# Side-chain mutations in a nanobody against a Chloroflexota copper chaperone

The nanobody (VHH) covers a mostly helical surface of a copper chaperone from Chloroflexota. Two helical stretches and an adjoining loop present an aromatic ring and several small alanines among charged side chains.

Target sequence, possibly a single domain of the protein: MQKTFTIPTISCNHCLMSIKRELKFVDGVDYIDGHVEAKTVLVSYTSDAALDQARAALAEAGYAPTN

Starting nanobody: QVQLVESGGGSVQAGGSLRLSCAASGNTDKIYGYGWFRQAPGKEREGVAALRVLTGSTYYADSVKGRFTVSLDNAKNTVYLQMNSLKPEDTALYYCAARRGYTTESYLSPSGYNYWGQGTQVTVSA

Computed backbone of the complex, before any changes:
């Protein structure tokens, strides 16, 4: 399953690197791709619970998704 | 596997200071957070201070805020707890703990932690 997160606080490639690093600690979620100008990150996930954990982790890191 | 070894405990008079160290070894690249916990005789283990590895964010129990500081030396995989203005009620066995992976559990809750040290005694005399 795949999800495109919109993350308004993305401003550069360093933000994407931080997001990718955070997601490595979330079981059942993998970083696929990110786009600085669109402020989006594409992930794969194994369950709705895993996706919710990803949102929480990103929010704690300052990268709260709007969706 | 992760192993945690605490050191730096001892006896001190009230108002004194101690610095605890926790050396982490093993598969430390998967540690998401470190925490310091304490347990006095007849009491439940309680969270004292914690640190989120990726951001360096710190968390403190209200009873220790302004007196205790948690820090991490990533190069040495060593977590520190600087304890200032110690009080007799700080007397306890202090544990280092580490949590693998992200969870929504409080950083000061023992149930969020996967690995535990053996503990180091801190005794504060009046």
């Amino acid at each position: 399953m795949q999800k495109t997160f919109t993350i308004p606080t993305i401003s550069c490639n360093h933000c994407l690197m931080s997001i990718k690093r955070e997601l490595k600690f979330v079981d059942g979620v993998d970083y696929i791709d990110g786009h600085v100008e669109a402020k989006t990150v594409l992930v794969s996930y194994t369950s709705d619970a895993a996706l919710d954990q990803a949102r929480a982790a990103l929010a704690e890191a300052g990268y709260a998704p709007t969706n | 596997q992760v192993q945690l070894v605490e050191s730096g405990g001892g006896s001190v008079q009230a108002g004194g200071s101690l610095r605890l160290s926790c050396a982490a070894s093993g598969n430390t690249d998967k540690i998401y957070g470190y925490g310091w916990f304490r347990q006095a005789p007849g009491k439940e283990r309680e969270g004292v201070a914690a640190l989120r590895v990726l951001t360096g964010s710190t968390y403190y129990a209200d009873s220790v805020k302004g007196r205790f500081t948690v820090s991490l030396d990533n190069a040495k995989n060593t977590v520190y707890l600087q304890m200032n203005s110690l009080k007799p009620e700080d007397t306890a066995l202090y544990y280092c703990a580490a949590r693998r992976g992200y969870t929504t559990e409080s950083y000061l809750s023992p149930s969020g932690y996967n690995y535990w040290g053996q503990g180091t005694q801190v005794t504060v005399s009046a």

Residues are numbered sequentially along each chain, not by an antibody scheme. On the target, R21, E22, K24 and F25 lie in one helical stretch, V26 and D27 in the loop, and Q53, A56, A57, E60 and A61 in the other helical stretch. All structures and effects described here are computed predictions, not measurements.

Each variant carries one nanobody mutation and is compared with the reference, the best design up to that point. The starting nanobody is the first reference.

## Y102P

Predicted affinity falls sharply. In the reference, Y102 of CDR3 makes a backbone-to-backbone hydrogen bond with target F25, packs against A56, A57 and E60, and hydrogen-bonds to E60. The proline variant has no reliable pose. Proline removes the aromatic ring and the backbone NH and restricts the loop, any of which could contribute.

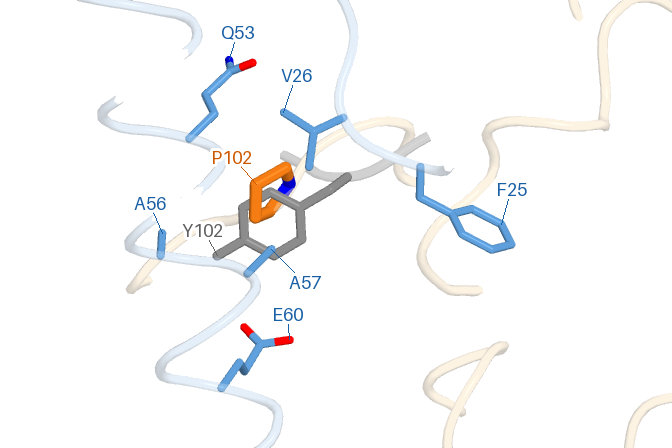
Y102P near target F25, A56, A57 and E60, with the old side chain gray, the new one orange and target residues blue, as in all close-ups. In every panel, a dashed line is a polar contact in that particular model; the text follows the consensus of the predictions, so the two can differ.

## Y107N

The calculation strongly disfavors this mutation. Y107 in CDR3 hydrogen-bonds to target E60, whereas with asparagine the complex cannot be placed with confidence. An amide can also donate a hydrogen bond, but this one is probably too short to reach.

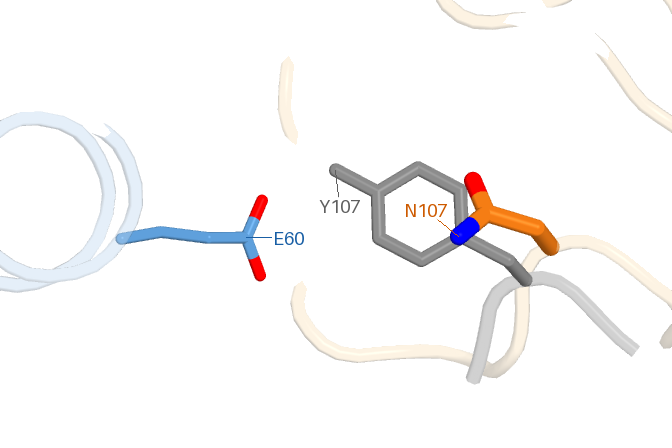
Y107N and target E60.

## Y102F

Predicted affinity is essentially unchanged, and the reference keeps tyrosine. Phenylalanine loses the hydrogen bond to target E60 but retains the backbone bond with F25 and the packing on A56, A57 and E60, and it adds Q53. The ring therefore appears to matter more than the hydroxyl.

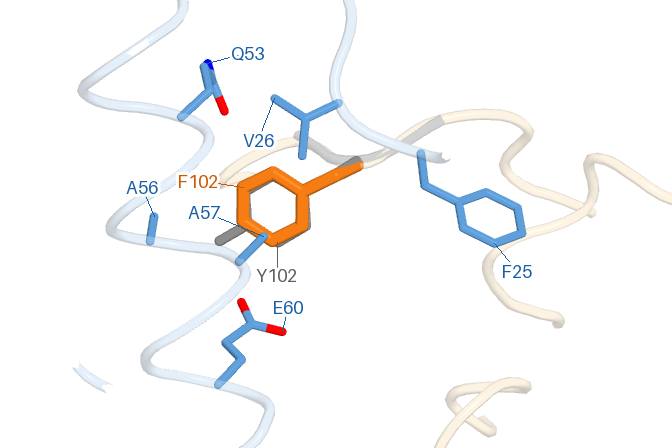
Y102F among target F25, Q53, A56, A57 and E60.

## Y107Q

The modelled interaction gets much weaker. Glutamine is one carbon longer than asparagine, yet it too gives no dependable pose in place of the tyrosine that bonds to target E60. Together, the two amides suggest that polarity is insufficient without tyrosine's reach or rigid ring.

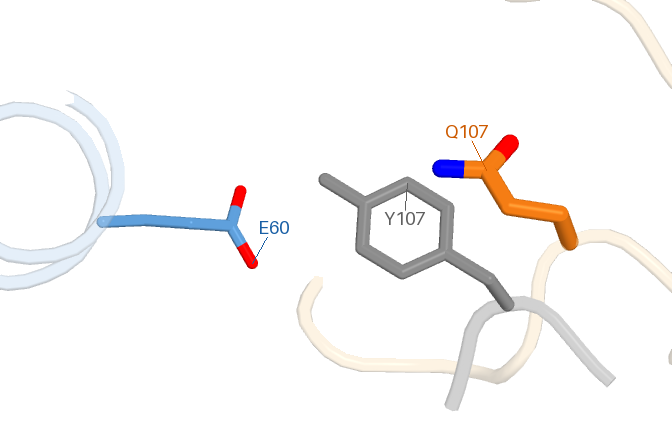
Y107Q and target E60.

## T103L

The predicted effect is negative. T103 in CDR3 has no persistent contact with the target, but replacing it with leucine leaves the pose uncertain. No lost contact accounts for this, although a larger, nonpolar neighbor might disturb the placement of nanobody Y102.

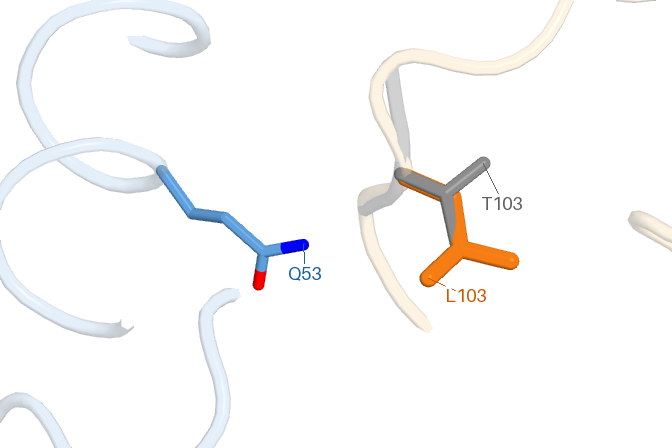
T103L near target Q53.

## G101K

Predicted affinity rises, and this variant becomes the reference. G101 in CDR3 only grazes target F25. Lysine packs against F25 and D27, forms a salt bridge with D27 and hydrogen-bonds to the backbone of K24. Its long aliphatic stem and charged tip seem well matched to an aromatic ring lying near an acidic loop residue.

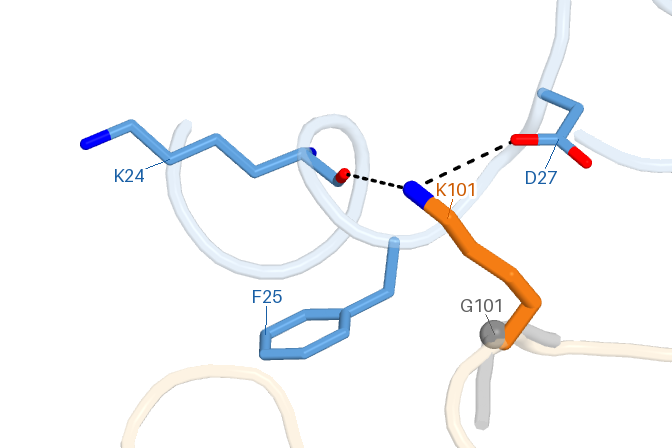
G101K with target K24, F25 and D27.

## L54Y

Predicted affinity is lower than for the reference. L54 in CDR2 packs against target R21, E22 and F25, while tyrosine keeps R21 and F25 but loses E22. A compact, branched side chain probably fits this part of the helix better than a long, flat ring.

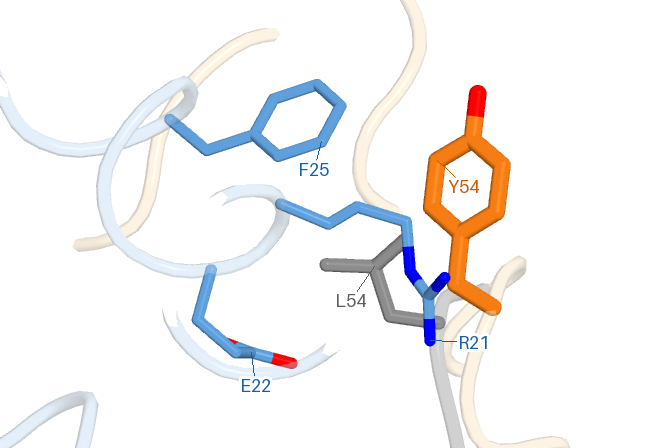
L54Y against target R21, E22 and F25.

## Y32D

This mutation has a large negative predicted effect. Y32 in CDR1 packs on target F25 and hydrogen-bonds to E22, and the aspartate variant yields no trustworthy pose. Aspartate removes the ring and brings a negative charge toward E22, both plausible penalties.

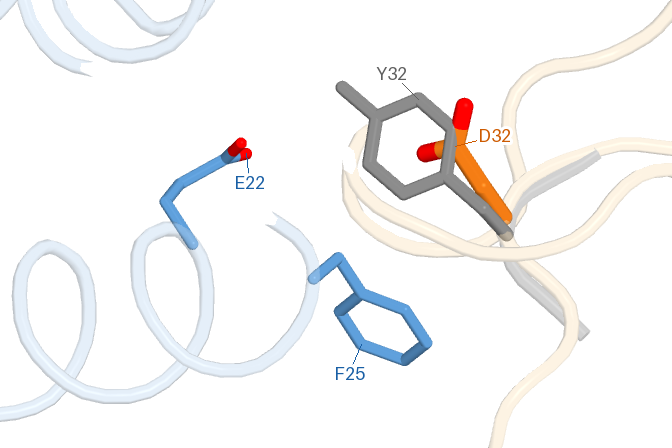
Y32D, overlaid on the reference pose, with target E22 and F25.

## Y102E

The modelled interaction weakens greatly. Tyrosine's contacts with target F25, A56, A57 and E60 give way to an unresolved pose. Glutamate keeps the backbone NH that proline lacks, so the likely problems are the missing ring and a carboxylate placed near target E60.

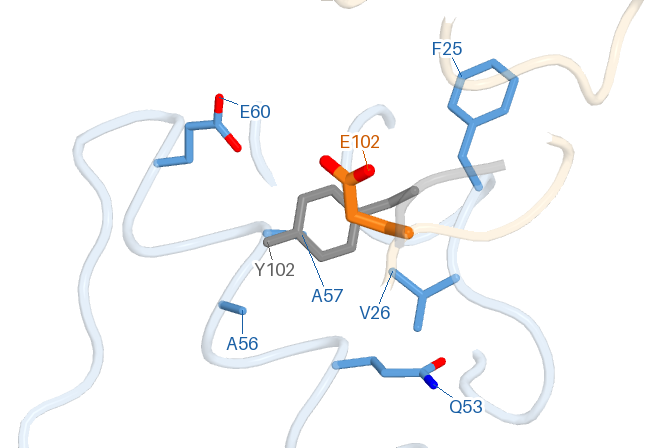
Y102E near target F25, A56, A57 and E60.

## Y32W

Tryptophan is heavily disfavored by the calculation. The reference tyrosine contacts target E22 and F25, but the variant does not settle into a confident arrangement. Aromatic character alone is evidently not enough, and the wider indole may not fit the available space.

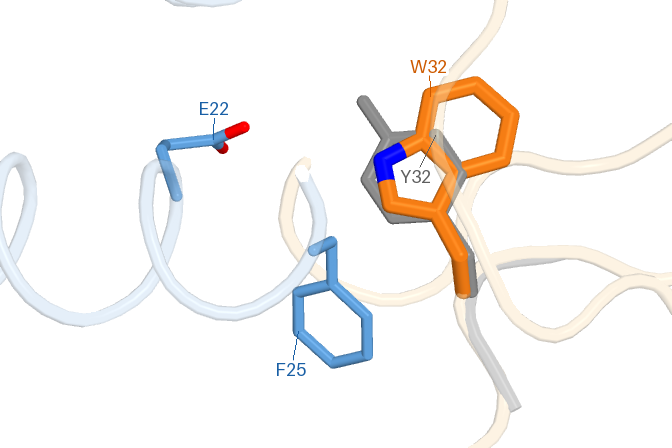
Y32W beside target E22 and F25.

## R52M

Predicted affinity falls steeply. R52 in CDR2 forms salt bridges with target E22 and E60, linking the two helical stretches. Methionine is long but uncharged, and no credible pose emerges with it. This suggests that the pair of glutamates needs a positive partner.

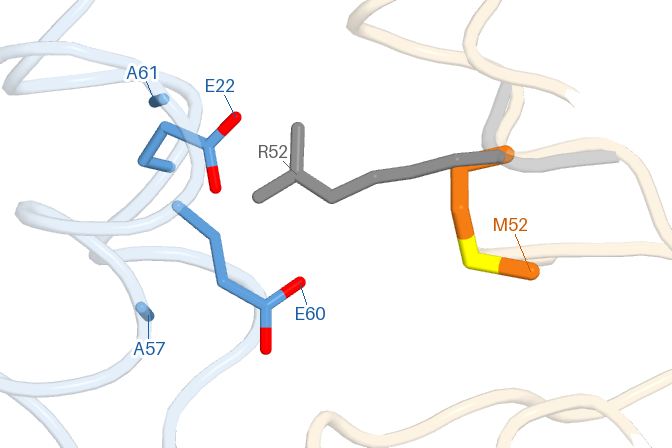
R52M, overlaid on the reference pose, with target E22, A57, E60 and A61.

## R100T

Predicted affinity is much higher, and the new reference carries T100 together with K101. Arginine and threonine at this CDR3 position both make only marginal contact with target F25, so direct contacts do not explain the gain. A small, β-branched residue may support the loop's shape better, or removing a positive charge beside K101 may help.

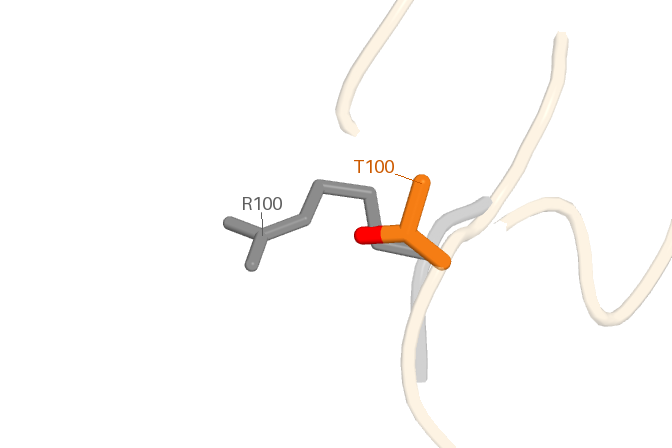
R100T, with no target residue close enough to be drawn.

## L54R

The predicted effect is strongly negative. Of leucine's three target partners, R21, E22 and F25, arginine retains only R21. Other nanobody residues lose contacts too: Y32 its hydrogen bond to E22, R52 its hydrogen bond to the A57 backbone, and T55 its packing on A61. A long, positive side chain next to target R21 may push this side of the interface out of position.

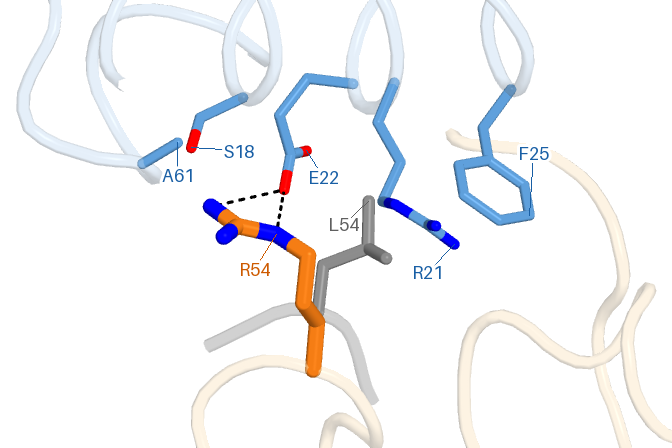
L54R near target R21, E22, F25 and A61.

## Y32F

The modelled interaction gets stronger, and F32 joins T100 and K101 in the reference. Phenylalanine keeps the packing on target F25 and gives up the hydrogen bond to E22. That bond thus appears dispensable, perhaps because E22 already pairs with nanobody R52. Taken with the aspartate and tryptophan variants, the result points to a six-membered aromatic ring as the useful feature.

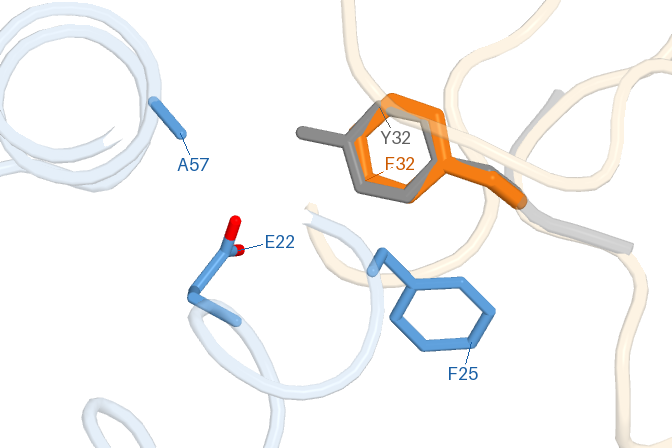
Y32F with target E22, F25 and A57.

## G112I

The calculation disfavors this mutation. Neither glycine nor isoleucine at this CDR3 position maintains contact with the target, but the variant loses the packing that nanobody Y107 makes on target E60 in the current reference. The effect is probably indirect, with the bulkier, less flexible residue altering the loop.

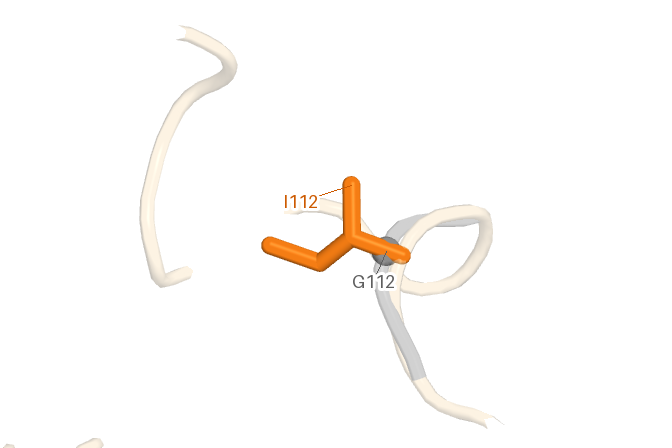
G112I, with no target residue within drawing range.

## T103S

The predicted effect is neutral, so threonine stays. In the current reference T103 just brushes target Q53, and serine does the same. Given the earlier result with leucine, this position seems to suit a small polar residue, with or without the methyl group.

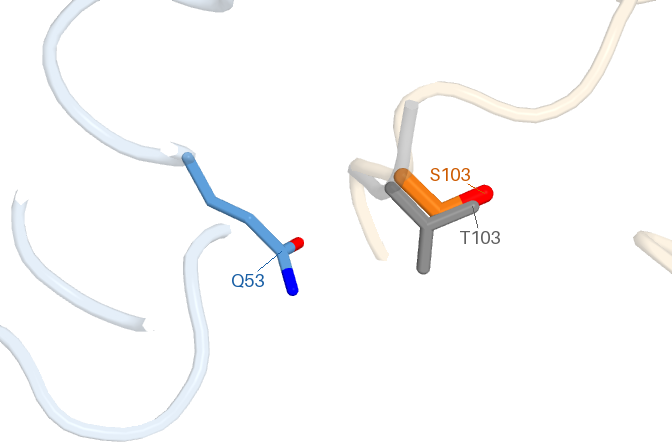
T103S near target Q53.

## Y102P, revisited

Predicted affinity is again far lower. In this reference Y102 packs on target Q53, A56, A57 and E60 and keeps its hydrogen bonds to E60 and the F25 backbone. Proline once more leaves no reliable pose, so the gains made elsewhere do not appear to relieve the dependence on this residue.

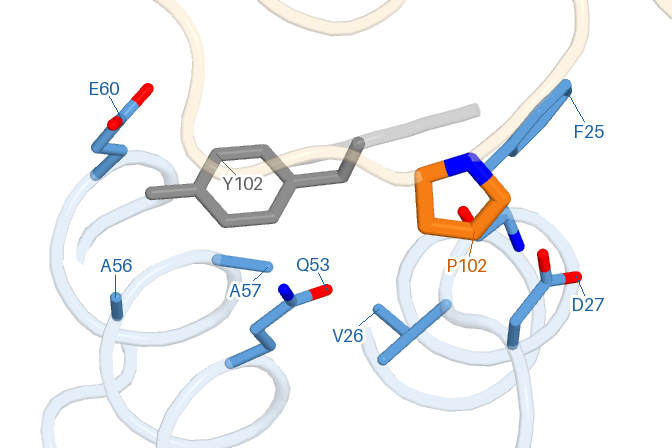
Y102P, overlaid on the reference pose, with target F25, Q53, A56, A57 and E60.

## G33A

The modelled interaction is about as strong as before, and the mutation is not carried forward. Neither residue at this CDR1 position has a lasting contact with the target, and the added methyl group seems to be tolerated without benefit.

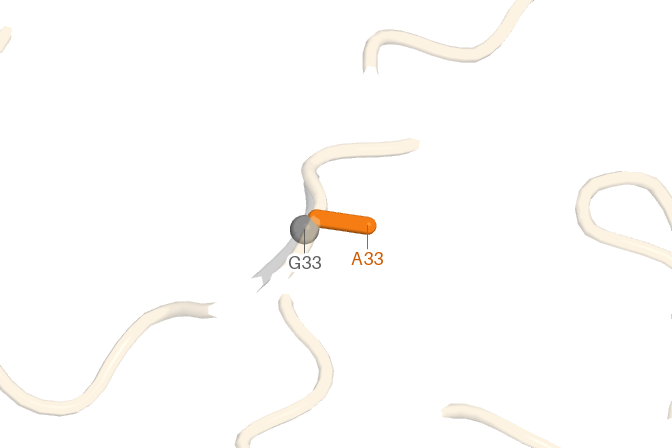
G33A, with no target residue near enough to show.

## The final design

The best design combines Y32F, R100T and G101K. Its predicted affinity is far higher than that of the starting nanobody, and its interface is modelled with confidence. K101 retains its packing and its salt bridge with target D27, although its hydrogen bond to the K24 backbone is no longer seen.

Final nanobody: QVQLVESGGGSVQAGGSLRLSCAASGNTDKIFGYGWFRQAPGKEREGVAALRVLTGSTYYADSVKGRFTVSLDNAKNTVYLQMNSLKPEDTALYYCAARTKYTTESYLSPSGYNYWGQGTQVTVSA

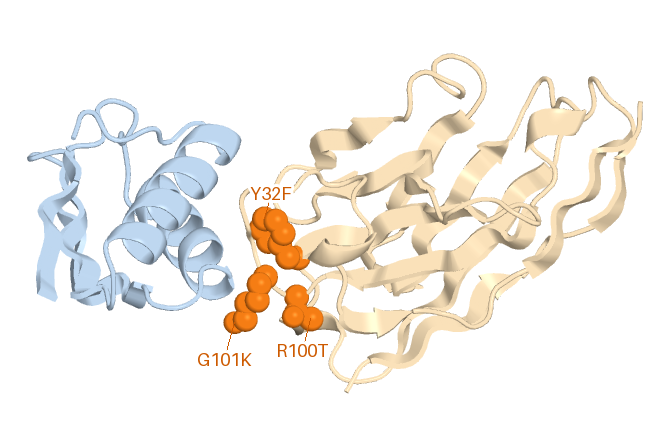
The final complex, with the target pale blue, the nanobody pale orange and the side chains that differ from the start as orange spheres.

## What the target asks of a binder

The predictions favor a binder that surrounds target F25 with well-sized nonpolar surfaces: phenylalanine at nanobody position 32, leucine at 54 and the stem of lysine at 101. Position 102 calls for tyrosine or phenylalanine, with its ring against target Q53, A56, A57 and E60 and its backbone bonded to F25.

The target's acidic residues are best met by positive charges and a long hydrogen-bond donor. Nanobody R52 bridges E22 and E60, K101 pairs with D27, and Y107 reaches E60. Nanobody T55 also packs on target A61, but it is not varied here. In the supporting parts of CDR3, the calculation prefers threonine to arginine at 100, a small polar residue at 103 and glycine at 112.

The changes predicted to weaken binding are acidic residues at nanobody positions 32 and 102, proline at 102, amides at 107 and loss of the charge at 52. Larger side chains at 32, 54, 103 and 112 are also disfavored, especially tryptophan at 32 and arginine at 54.